Researcher: The target is the molybdopterin synthase sulfur carrier subunit from Nitrosomonadales: MKIEIVYFGKPRENLNISQETVDVPDESLTLTGLLAWLSLRGELWAQEMNEDRVRCAVNQEFAGLARPLNENDEIAITAHYHGCSEFWINDSRLRPIEPRFRENPCS

The starting binder is a 115-residue nanobody: EVQLVESGGGLVQTGDSLRLSCAASGSNGGGTLMAWFRQAPGKQRELVARVFVGSEPYYADFAKVRFTISRDTAKQTVYLQMSSLRPEDTAVYYCAVLYGNRVYWGQGTQVTVSS

In silico complex, binder last:
Amino acid sequence: MKIEIVYFGKPRENLNISQETVDVPDESLTLTGLLAWLSLRGELWAQEMNEDRVRCAVNQEFAGLARPLNENDEIAITAHYHGCSEFWINDSRLRPIEPRFRENPCS
Amino acid sequence: EVQLVESGGGLVQTGDSLRLSCAASGSNGGGTLMAWFRQAPGKQRELVARVFVGSEPYYADFAKVRFTISRDTAKQTVYLQMSSLRPEDTAVYYCAVLYGNRVYWGQGTQVTVSS
Repeated sequence: MKIEIVYFGKPRENLNISQETVDVPDESLTLTGLLAWLSLRGELWAQEMNEDRVRCAVNQEFAGLARPLNENDEIAITAHYHGCSEFWINDSRLRPIEPRFRENPCS
Repeated sequence: EVQLVESGGGLVQTGDSLRLSCAASGSNGGGTLMAWFRQAPGKQRELVARVFVGSEPYYADFAKVRFTISRDTAKQTVYLQMSSLRPEDTAVYYCAVLYGNRVYWGQGTQVTVSS
């Protein structure tokens, strides 16, 4: 199953990657499973792909972690700070977080 | 609940070979991804190798030549064949399995390579 992942915010900066296409052989994975799969890349990935610290969207709509993955899905992953979970609530399209917003994240 | 039992660690000498095993129990499915990690004293845990069902294994650079990951799907067991061991390979080796959208970890097995 091929999917596209787009990274925003802390994951994008800390992992030094903005997007990638991945081939995930298990068609039964959900967003939870995708985060777990990415976390097995290494320690930094495990820190960033913590399901308590990320917010996800699928095809530009917010999605819960139980959402199943489908062929050609576009998955957006960004940081979810305590008390600060916003990205693009009134806009179905995810956008890169500006650097100055990142300087004052909620926690 | 999935339980992982690692075995095969021990004390060996430089140049020796060692085969680690990790058996998954407590579920009917082997994981879709099985992996070995290691953690040396004073270092962070690092990926050694991983394999998806139906896919080619992936190896970290230090492991590409000397280590081989393989799996026995019928026994739900993953192996790490290590050859030409060096003192730098001294670490606790951990098995990890992605099953049911969760990662399960073993308790680790110590590998010590003396000069």

Where do they meet?

Modeller: On a helical patch of the target that includes Gly33, Ala36, Trp37 and Leu40, and on its adjoining loop from Pro25 to Thr30. The binder uses its three variable loops, CDR1 to CDR3, plus framework residues. Numbering is sequential along each chain, with no antibody scheme. All structures and binding effects here are computed, not measured.

Researcher: What happens to binding when the binder carries Ala96 to Ile and Asn101 to Met?

Modeller: Binding probably deteriorates. In CDR3, Ala96 grazes target Leu40, while Asn101 hydrogen-bonds to target Thr30 and the backbone of target Thr30 and Gly33. The variant has no reliable pose. Methionine cannot reproduce those amide bonds, though the bulkier isoleucine may also matter.

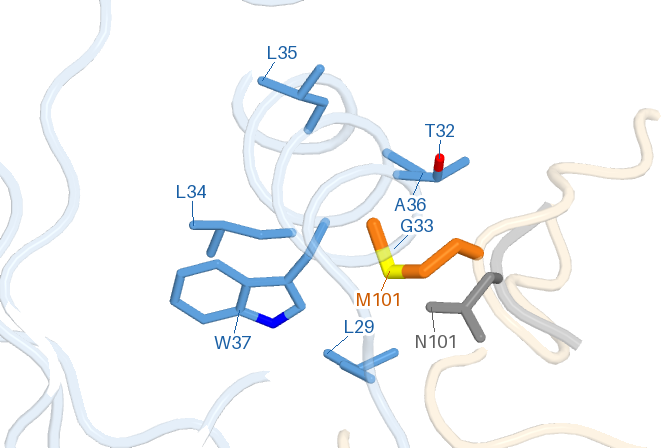
Binder Asn101 (gray) to Met (orange), overlaid on the earlier pose, with target Leu29, Gly33 and Trp37 in blue. Throughout, dashed lines are the polar contacts of just the one model drawn; the discussion ignores those that don't recur across predictions.

Researcher: Is Leu33 to Lys with Val103 to Phe a gain, a loss or neutral?

Modeller: A predicted loss. Binder Leu33 in CDR1 and Val103 in CDR3 both rest against target Leu40, and the valine also meets target Ala36. No convincing complex emerges. A charge on this nonpolar patch, an oversized ring, or both could be responsible.

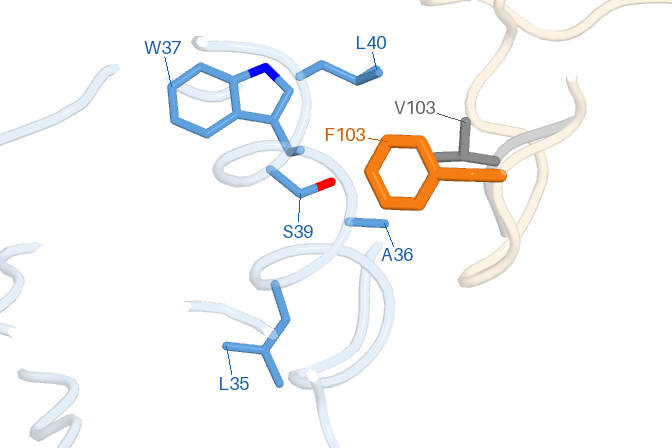
Binder Val103 to Phe, overlaid on the earlier pose, with target Ala36 and Leu40.

Researcher: Does Ala96 to Val with Asn101 to Tyr improve, impair or maintain binding?

Modeller: It likely impairs binding. The new side chains cannot be placed with confidence. Valine adds branching beside target Leu40, and tyrosine is probably too long to recreate asparagine's bonds around target Thr30.

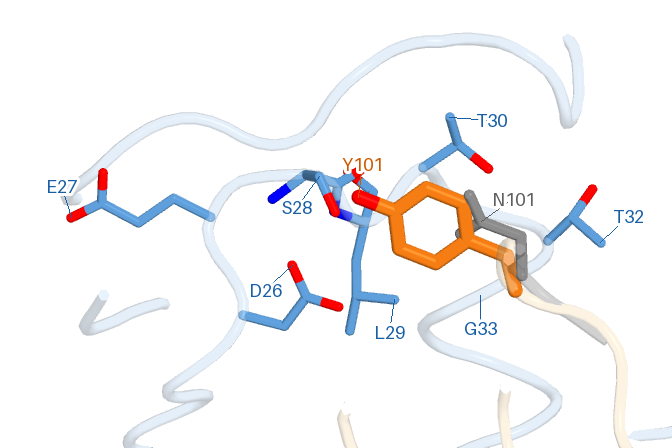
Binder Asn101 to Tyr, overlaid on the earlier pose, with target Leu29, Thr30 and Gly33.

Researcher: Would you expect Arg50 to Thr with Val103 to Ile to help engagement?

Modeller: No, it should hinder engagement. Binder Arg50, in CDR2, only brushes target Leu40 and Arg41, and isoleucine adds just one carbon beside target Ala36 and Leu40. With the variant's pose uncertain, the contacts leave this loss unexplained.

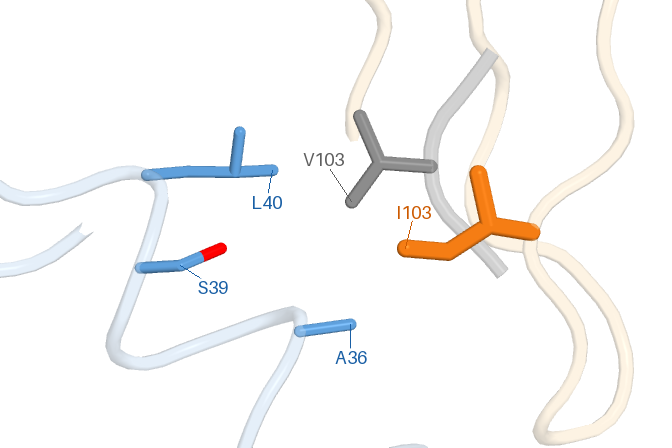
Binder Val103 to Ile, with target Ala36, Ser39 and Leu40.

Researcher: Is Phe52 to Asp with Val53 to Gly bad news for binding?

Modeller: No, it is predicted to be good news. In CDR2, Phe52 lies against target Pro25 and Trp37, whereas Asp52 keeps only the proline. Gly53 skims that proline, where Val53 has no steady contact. Binder Leu33 now reaches target Trp37, so smaller side chains may let the surfaces settle together, though neither replacement can be credited alone. Both enter the running best.

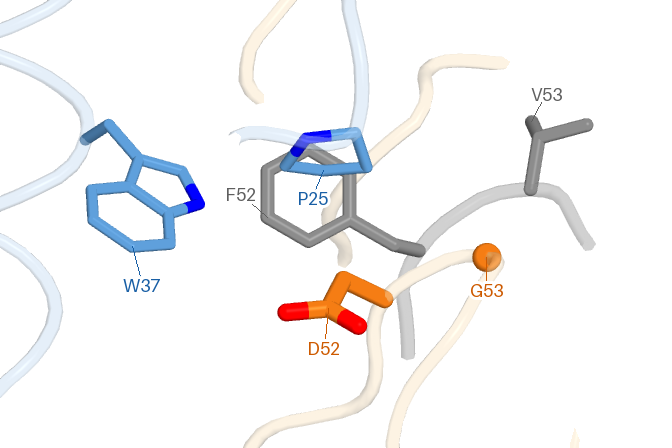
Binder Phe52 to Asp and Val53 to Gly, with target Pro25 and Trp37.

Researcher: What happens when that design carries Arg50 to Met and Ala96 to Phe?

Modeller: Binding probably deteriorates sharply. Binder Arg50 now lies against target Arg41, so methionine would remove a close pairing of positive charges. Yet no dependable pose results. Any relief may be outweighed by losing that contact or by crowding phenylalanine into alanine's space near target Leu40.

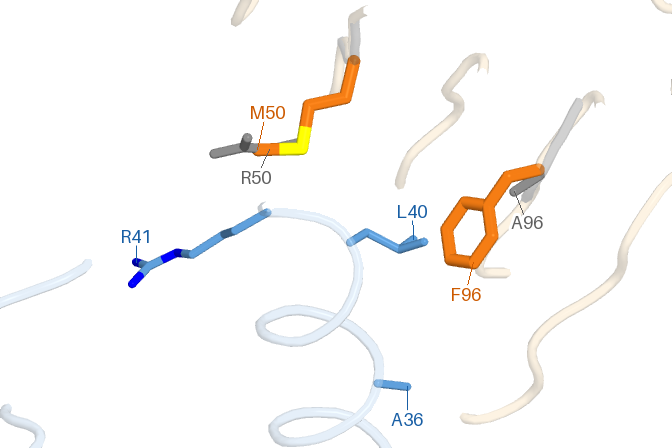
Binder Arg50 to Met and Ala96 to Phe, overlaid on the earlier pose, with target Leu40 and Arg41.

Researcher: How would you label Leu33 to Ile with Val103 to Met: gain, loss or neutral?

Modeller: A large predicted loss. Binder Leu33 touches target Trp37 and Leu40, and binder Val103 touches target Ala36 and Leu40. Both replacements stay hydrophobic, yet the variant finds no clear placement, suggesting that shape matters at one or both positions.

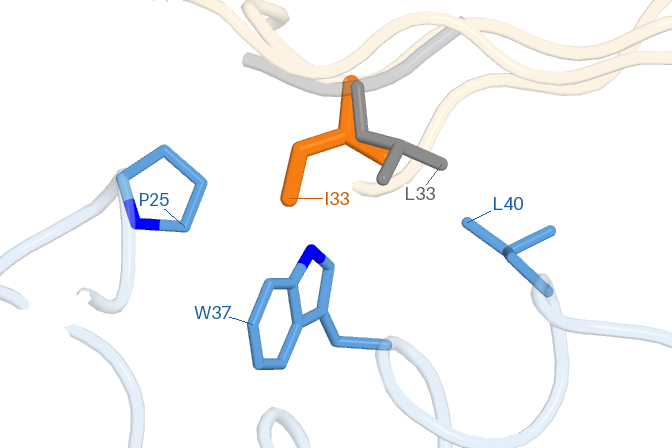
Binder Leu33 to Ile, with target Pro25, Trp37 and Leu40.

Researcher: Estimate whether Leu33 to Lys with Leu98 to Met improves, impairs or maintains binding.

Modeller: It likely impairs binding severely. Both leucines, from CDR1 and CDR3, lean on target Trp37, and the new contacts are unresolved. Lys33 again features in a loss, consistent with the cost of burying a charge, but its effect is not isolated.

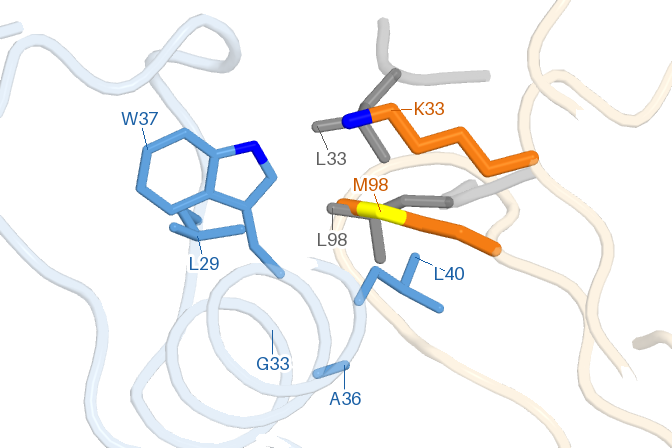
Binder Leu98 to Met and Leu33 to Lys, with target Trp37 and Leu40.

Researcher: Should Ala96 to Phe with Asn101 to Ile help the binder engage?

Modeller: No, it should hinder engagement greatly. Binder Asn101 nestles against target Leu29, Thr30, Thr32 and Gly33, making hydrogen bonds that an isoleucine side chain cannot. Phenylalanine may add crowding near target Leu40, although there is no trustworthy pose to confirm it.

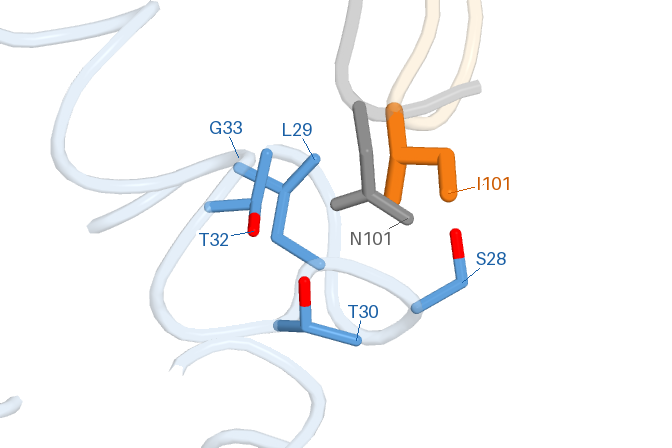
Binder Asn101 to Ile, overlaid on the earlier pose, with target Leu29, Thr30 and Gly33.

Researcher: Would Thr32 to Pro with Leu98 to Ser be bad news?

Modeller: Yes, very bad news in the prediction. Binder Thr32 contacts target Asp26, and binder Leu98 covers target Trp37. The variant has no settled pose. Proline may distort CDR1, while small, polar serine offers the tryptophan little surface.

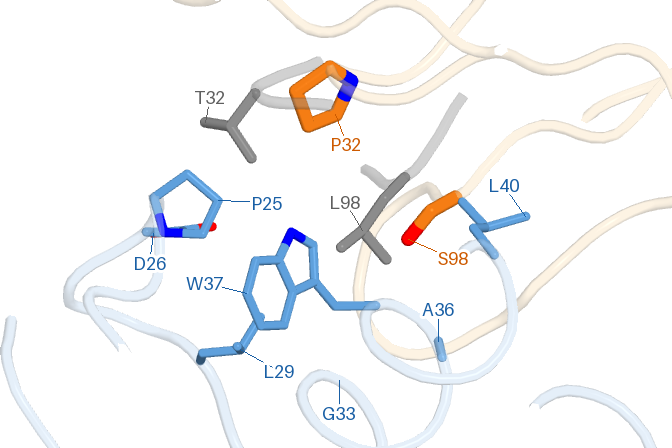
Binder Leu98 to Ser and Thr32 to Pro, with target Asp26 and Trp37.

Researcher: What becomes of binding with Leu98 to Ile and Asn101 to Leu?

Modeller: It probably deteriorates a great deal, and the binder's placement becomes uncertain. Leucine is roughly asparagine's size but lacks the amide that bonds to target Thr30. Isoleucine branches nearer the backbone than leucine, which may spoil the fit against target Trp37.

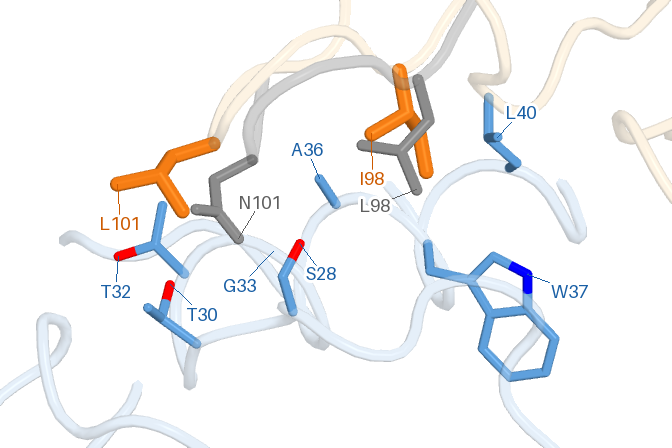
Binder Asn101 to Leu and Leu98 to Ile, with target Thr30, Gly33 and Trp37.

Researcher: Is Leu98 to Tyr alone a gain, a loss or neutral?

Modeller: A predicted gain. Where leucine meets only target Trp37, tyrosine spans target Asp26, Gly33, Ala36 and Trp37 and hydrogen-bonds to the aspartate. Its ring seems to suit the helix, and its hydroxyl the acidic loop residue. Binder Asn101 also gains a bond to the backbone of target Ser28, although binder Thr32 loses its packing with target Asp26, and binder Asp52 with target Pro25. Tyr98 joins the running best.

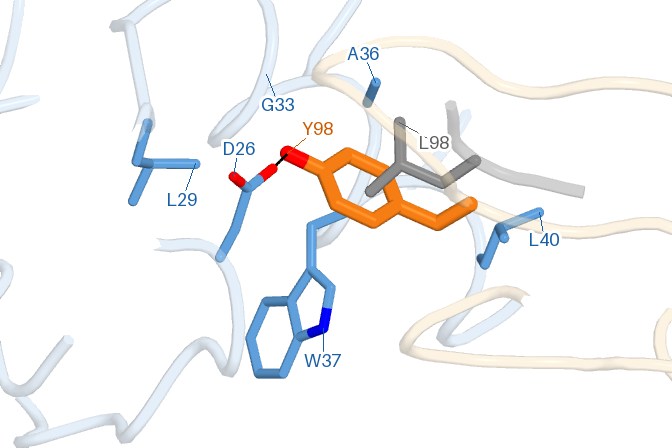
Binder Leu98 to Tyr, with target Asp26, Gly33, Ala36 and Trp37.

Researcher: Would Gly29 to Ser with Thr32 to Phe improve, impair or maintain binding?

Modeller: It likely impairs binding. In CDR1, position 29 has no lasting target contact either way. Binder Thr32 now sits against target Pro25, which phenylalanine hardly reaches. A new hydrogen bond from binder Gln44 to target Gln47 apparently fails to compensate.

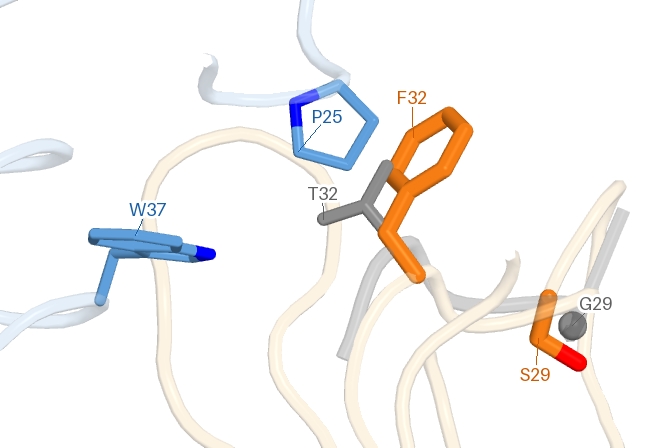
Binder Thr32 to Phe and Gly29 to Ser, with target Pro25 and Trp37.

Researcher: Would you expect Thr32 to Phe by itself to help?

Modeller: No, it should hinder engagement. Contact with target Pro25 again fades to a light touch. This isolates phenylalanine as sufficient for a loss, perhaps because compact threonine fits beside the proline better than a large ring does.

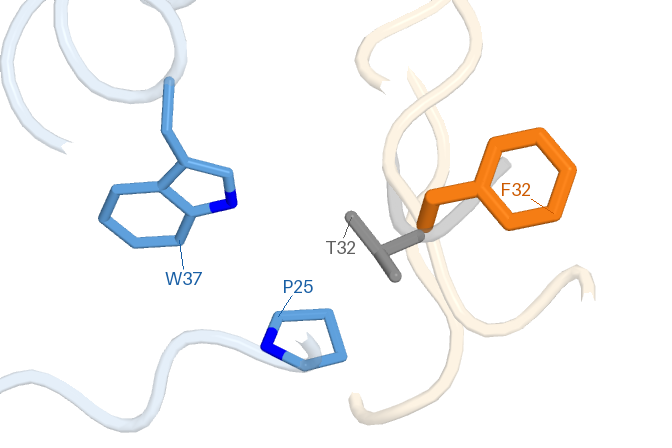
Binder Thr32 to Phe, with target Pro25 and Trp37.

Researcher: Is Gly54 to Asn bad news?

Modeller: No, it is expected to be neither good nor bad. Neither residue makes steady target contact from this CDR2 position, and the running best keeps glycine.

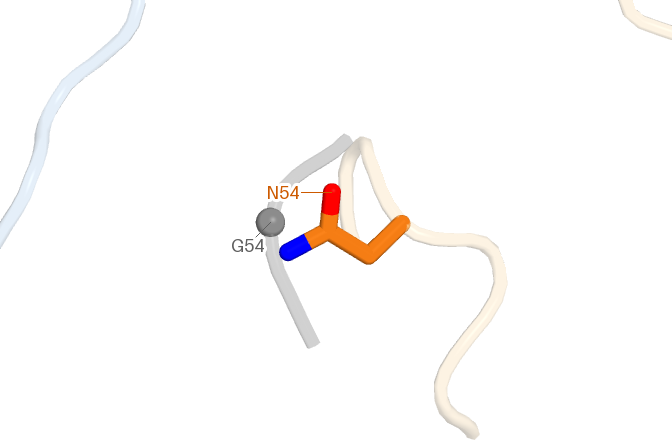
Binder Gly54 to Asn, with no target residue near enough to draw.

Researcher: What happens with Asn28 to Thr and Gly53 to Ser?

Modeller: Binding probably stays level. Position 28, in CDR1, has no regular target contact before or after, and Ser53 adds only a glancing touch on target Pro25. Neither replacement is adopted from this trial.

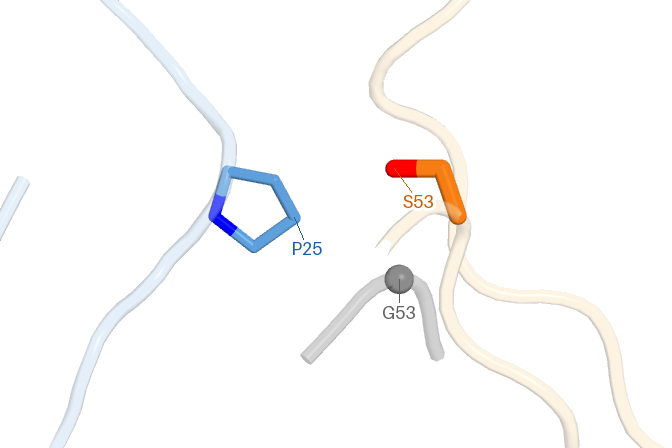
Binder Gly53 to Ser, with target Pro25.

Researcher: How would you label Gly53 to Ser combined with Gly54 to Asn?

Modeller: A predicted gain. Binder Ser53 brushes target Pro25, Asn54 still has no steady partner, and binder Gln44 gains a hydrogen bond to target Gln47. That bond also appears in a losing variant, so the contacts explain little. Replacing adjacent flexible glycines may steady CDR2. Both replacements enter the running best.

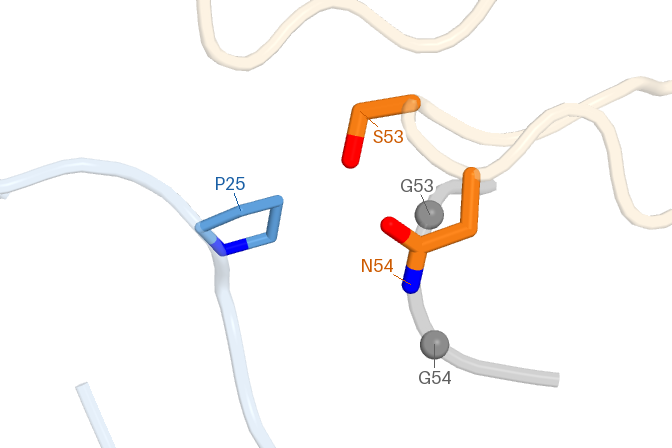
Binder Gly53 to Ser and Gly54 to Asn, with target Pro25.

Researcher: Does Ser53 to Asn with Asn101 to Leu improve, impair or maintain binding?

Modeller: It likely impairs binding drastically, leaving no credible pose. Binder Ser53 has little contact to lose, whereas Asn101 bonds to the backbone of target Ser28, Thr30 and Gly33. Losing that amide is the more plausible cause, though the trial cannot separate the two.

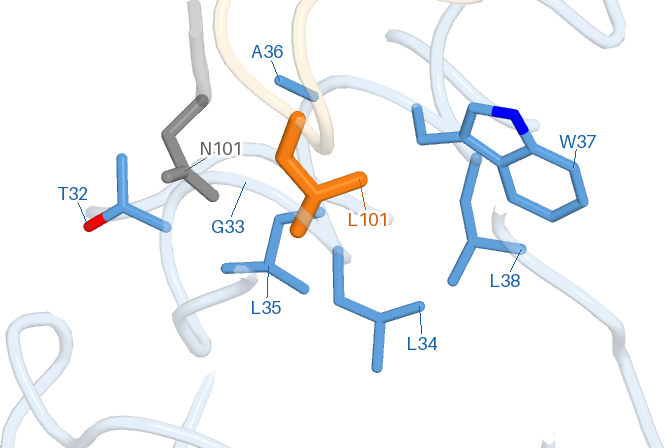
Binder Asn101 to Leu, overlaid on the earlier pose, with target Thr32, Gly33 and Ala36.

Researcher: Would Tyr98 to Ile help the binder engage the target?

Modeller: No, it should hinder engagement badly. Isoleucine has neither the hydroxyl for target Asp26 nor the broad ring covering target Gly33, Ala36 and Trp37. That may be why this single replacement leaves the complex poorly defined.

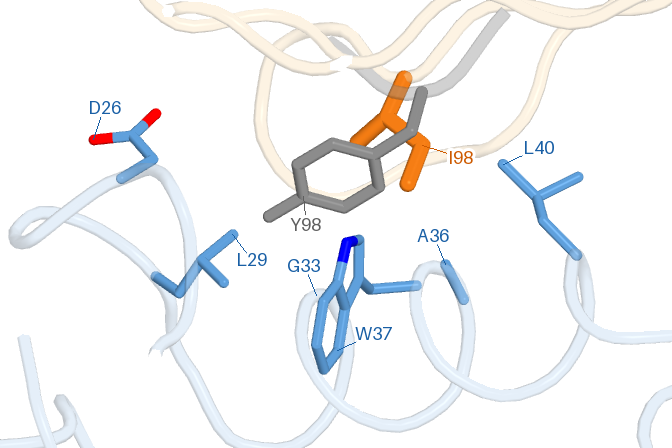
Binder Tyr98 to Ile, with target Asp26, Gly33, Ala36 and Trp37.

Researcher: Which design is best overall?

Modeller: The one carrying Phe52 to Asp, Val53 to Ser, Gly54 to Asn and Leu98 to Tyr: EVQLVESGGGLVQTGDSLRLSCAASGSNGGGTLMAWFRQAPGKQRELVARVDSNSEPYYADFAKVRFTISRDTAKQTVYLQMSSLRPEDTAVYYCAVYYGNRVYWGQGTQVTVSS

It is predicted to bind far better than the start, with moderate confidence in its modelled interface.

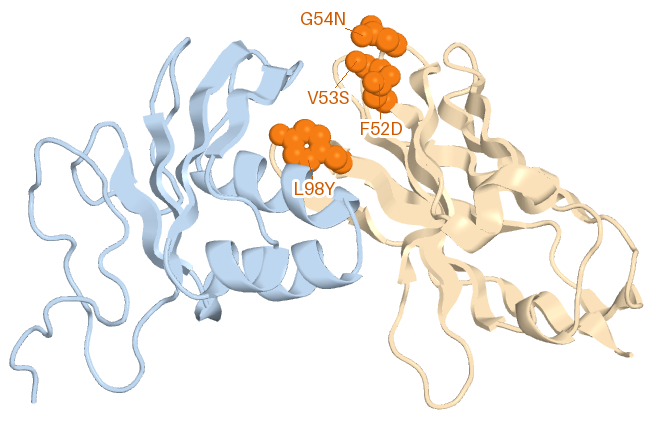
The whole final complex, with the target pale blue, the binder pale orange and side chains that differ from the start as orange spheres.

Researcher: What does this target want from a binder?

Modeller: The predictions favor a tyrosine at binder position 98, linking the target's helix to its Asp26, and a small amide at 101 to bond with the target backbone. They favor keeping binder Leu33 and Val103, which join framework Phe37 around target Leu40. Nearby, binder Arg50 bonds to the backbone of target Arg41, and binder Gln44 to target Gln47. In CDR2, small polar residues at 52 to 54 are favored as a set, despite little direct contact.

They disfavor phenylalanine at binder position 32 and isoleucine at 98. Hydrophobic replacements for Asn101, extra bulk at 96 or 103, lysine or isoleucine at 33, and removing Arg50 also look best avoided, though that evidence comes only from paired replacements.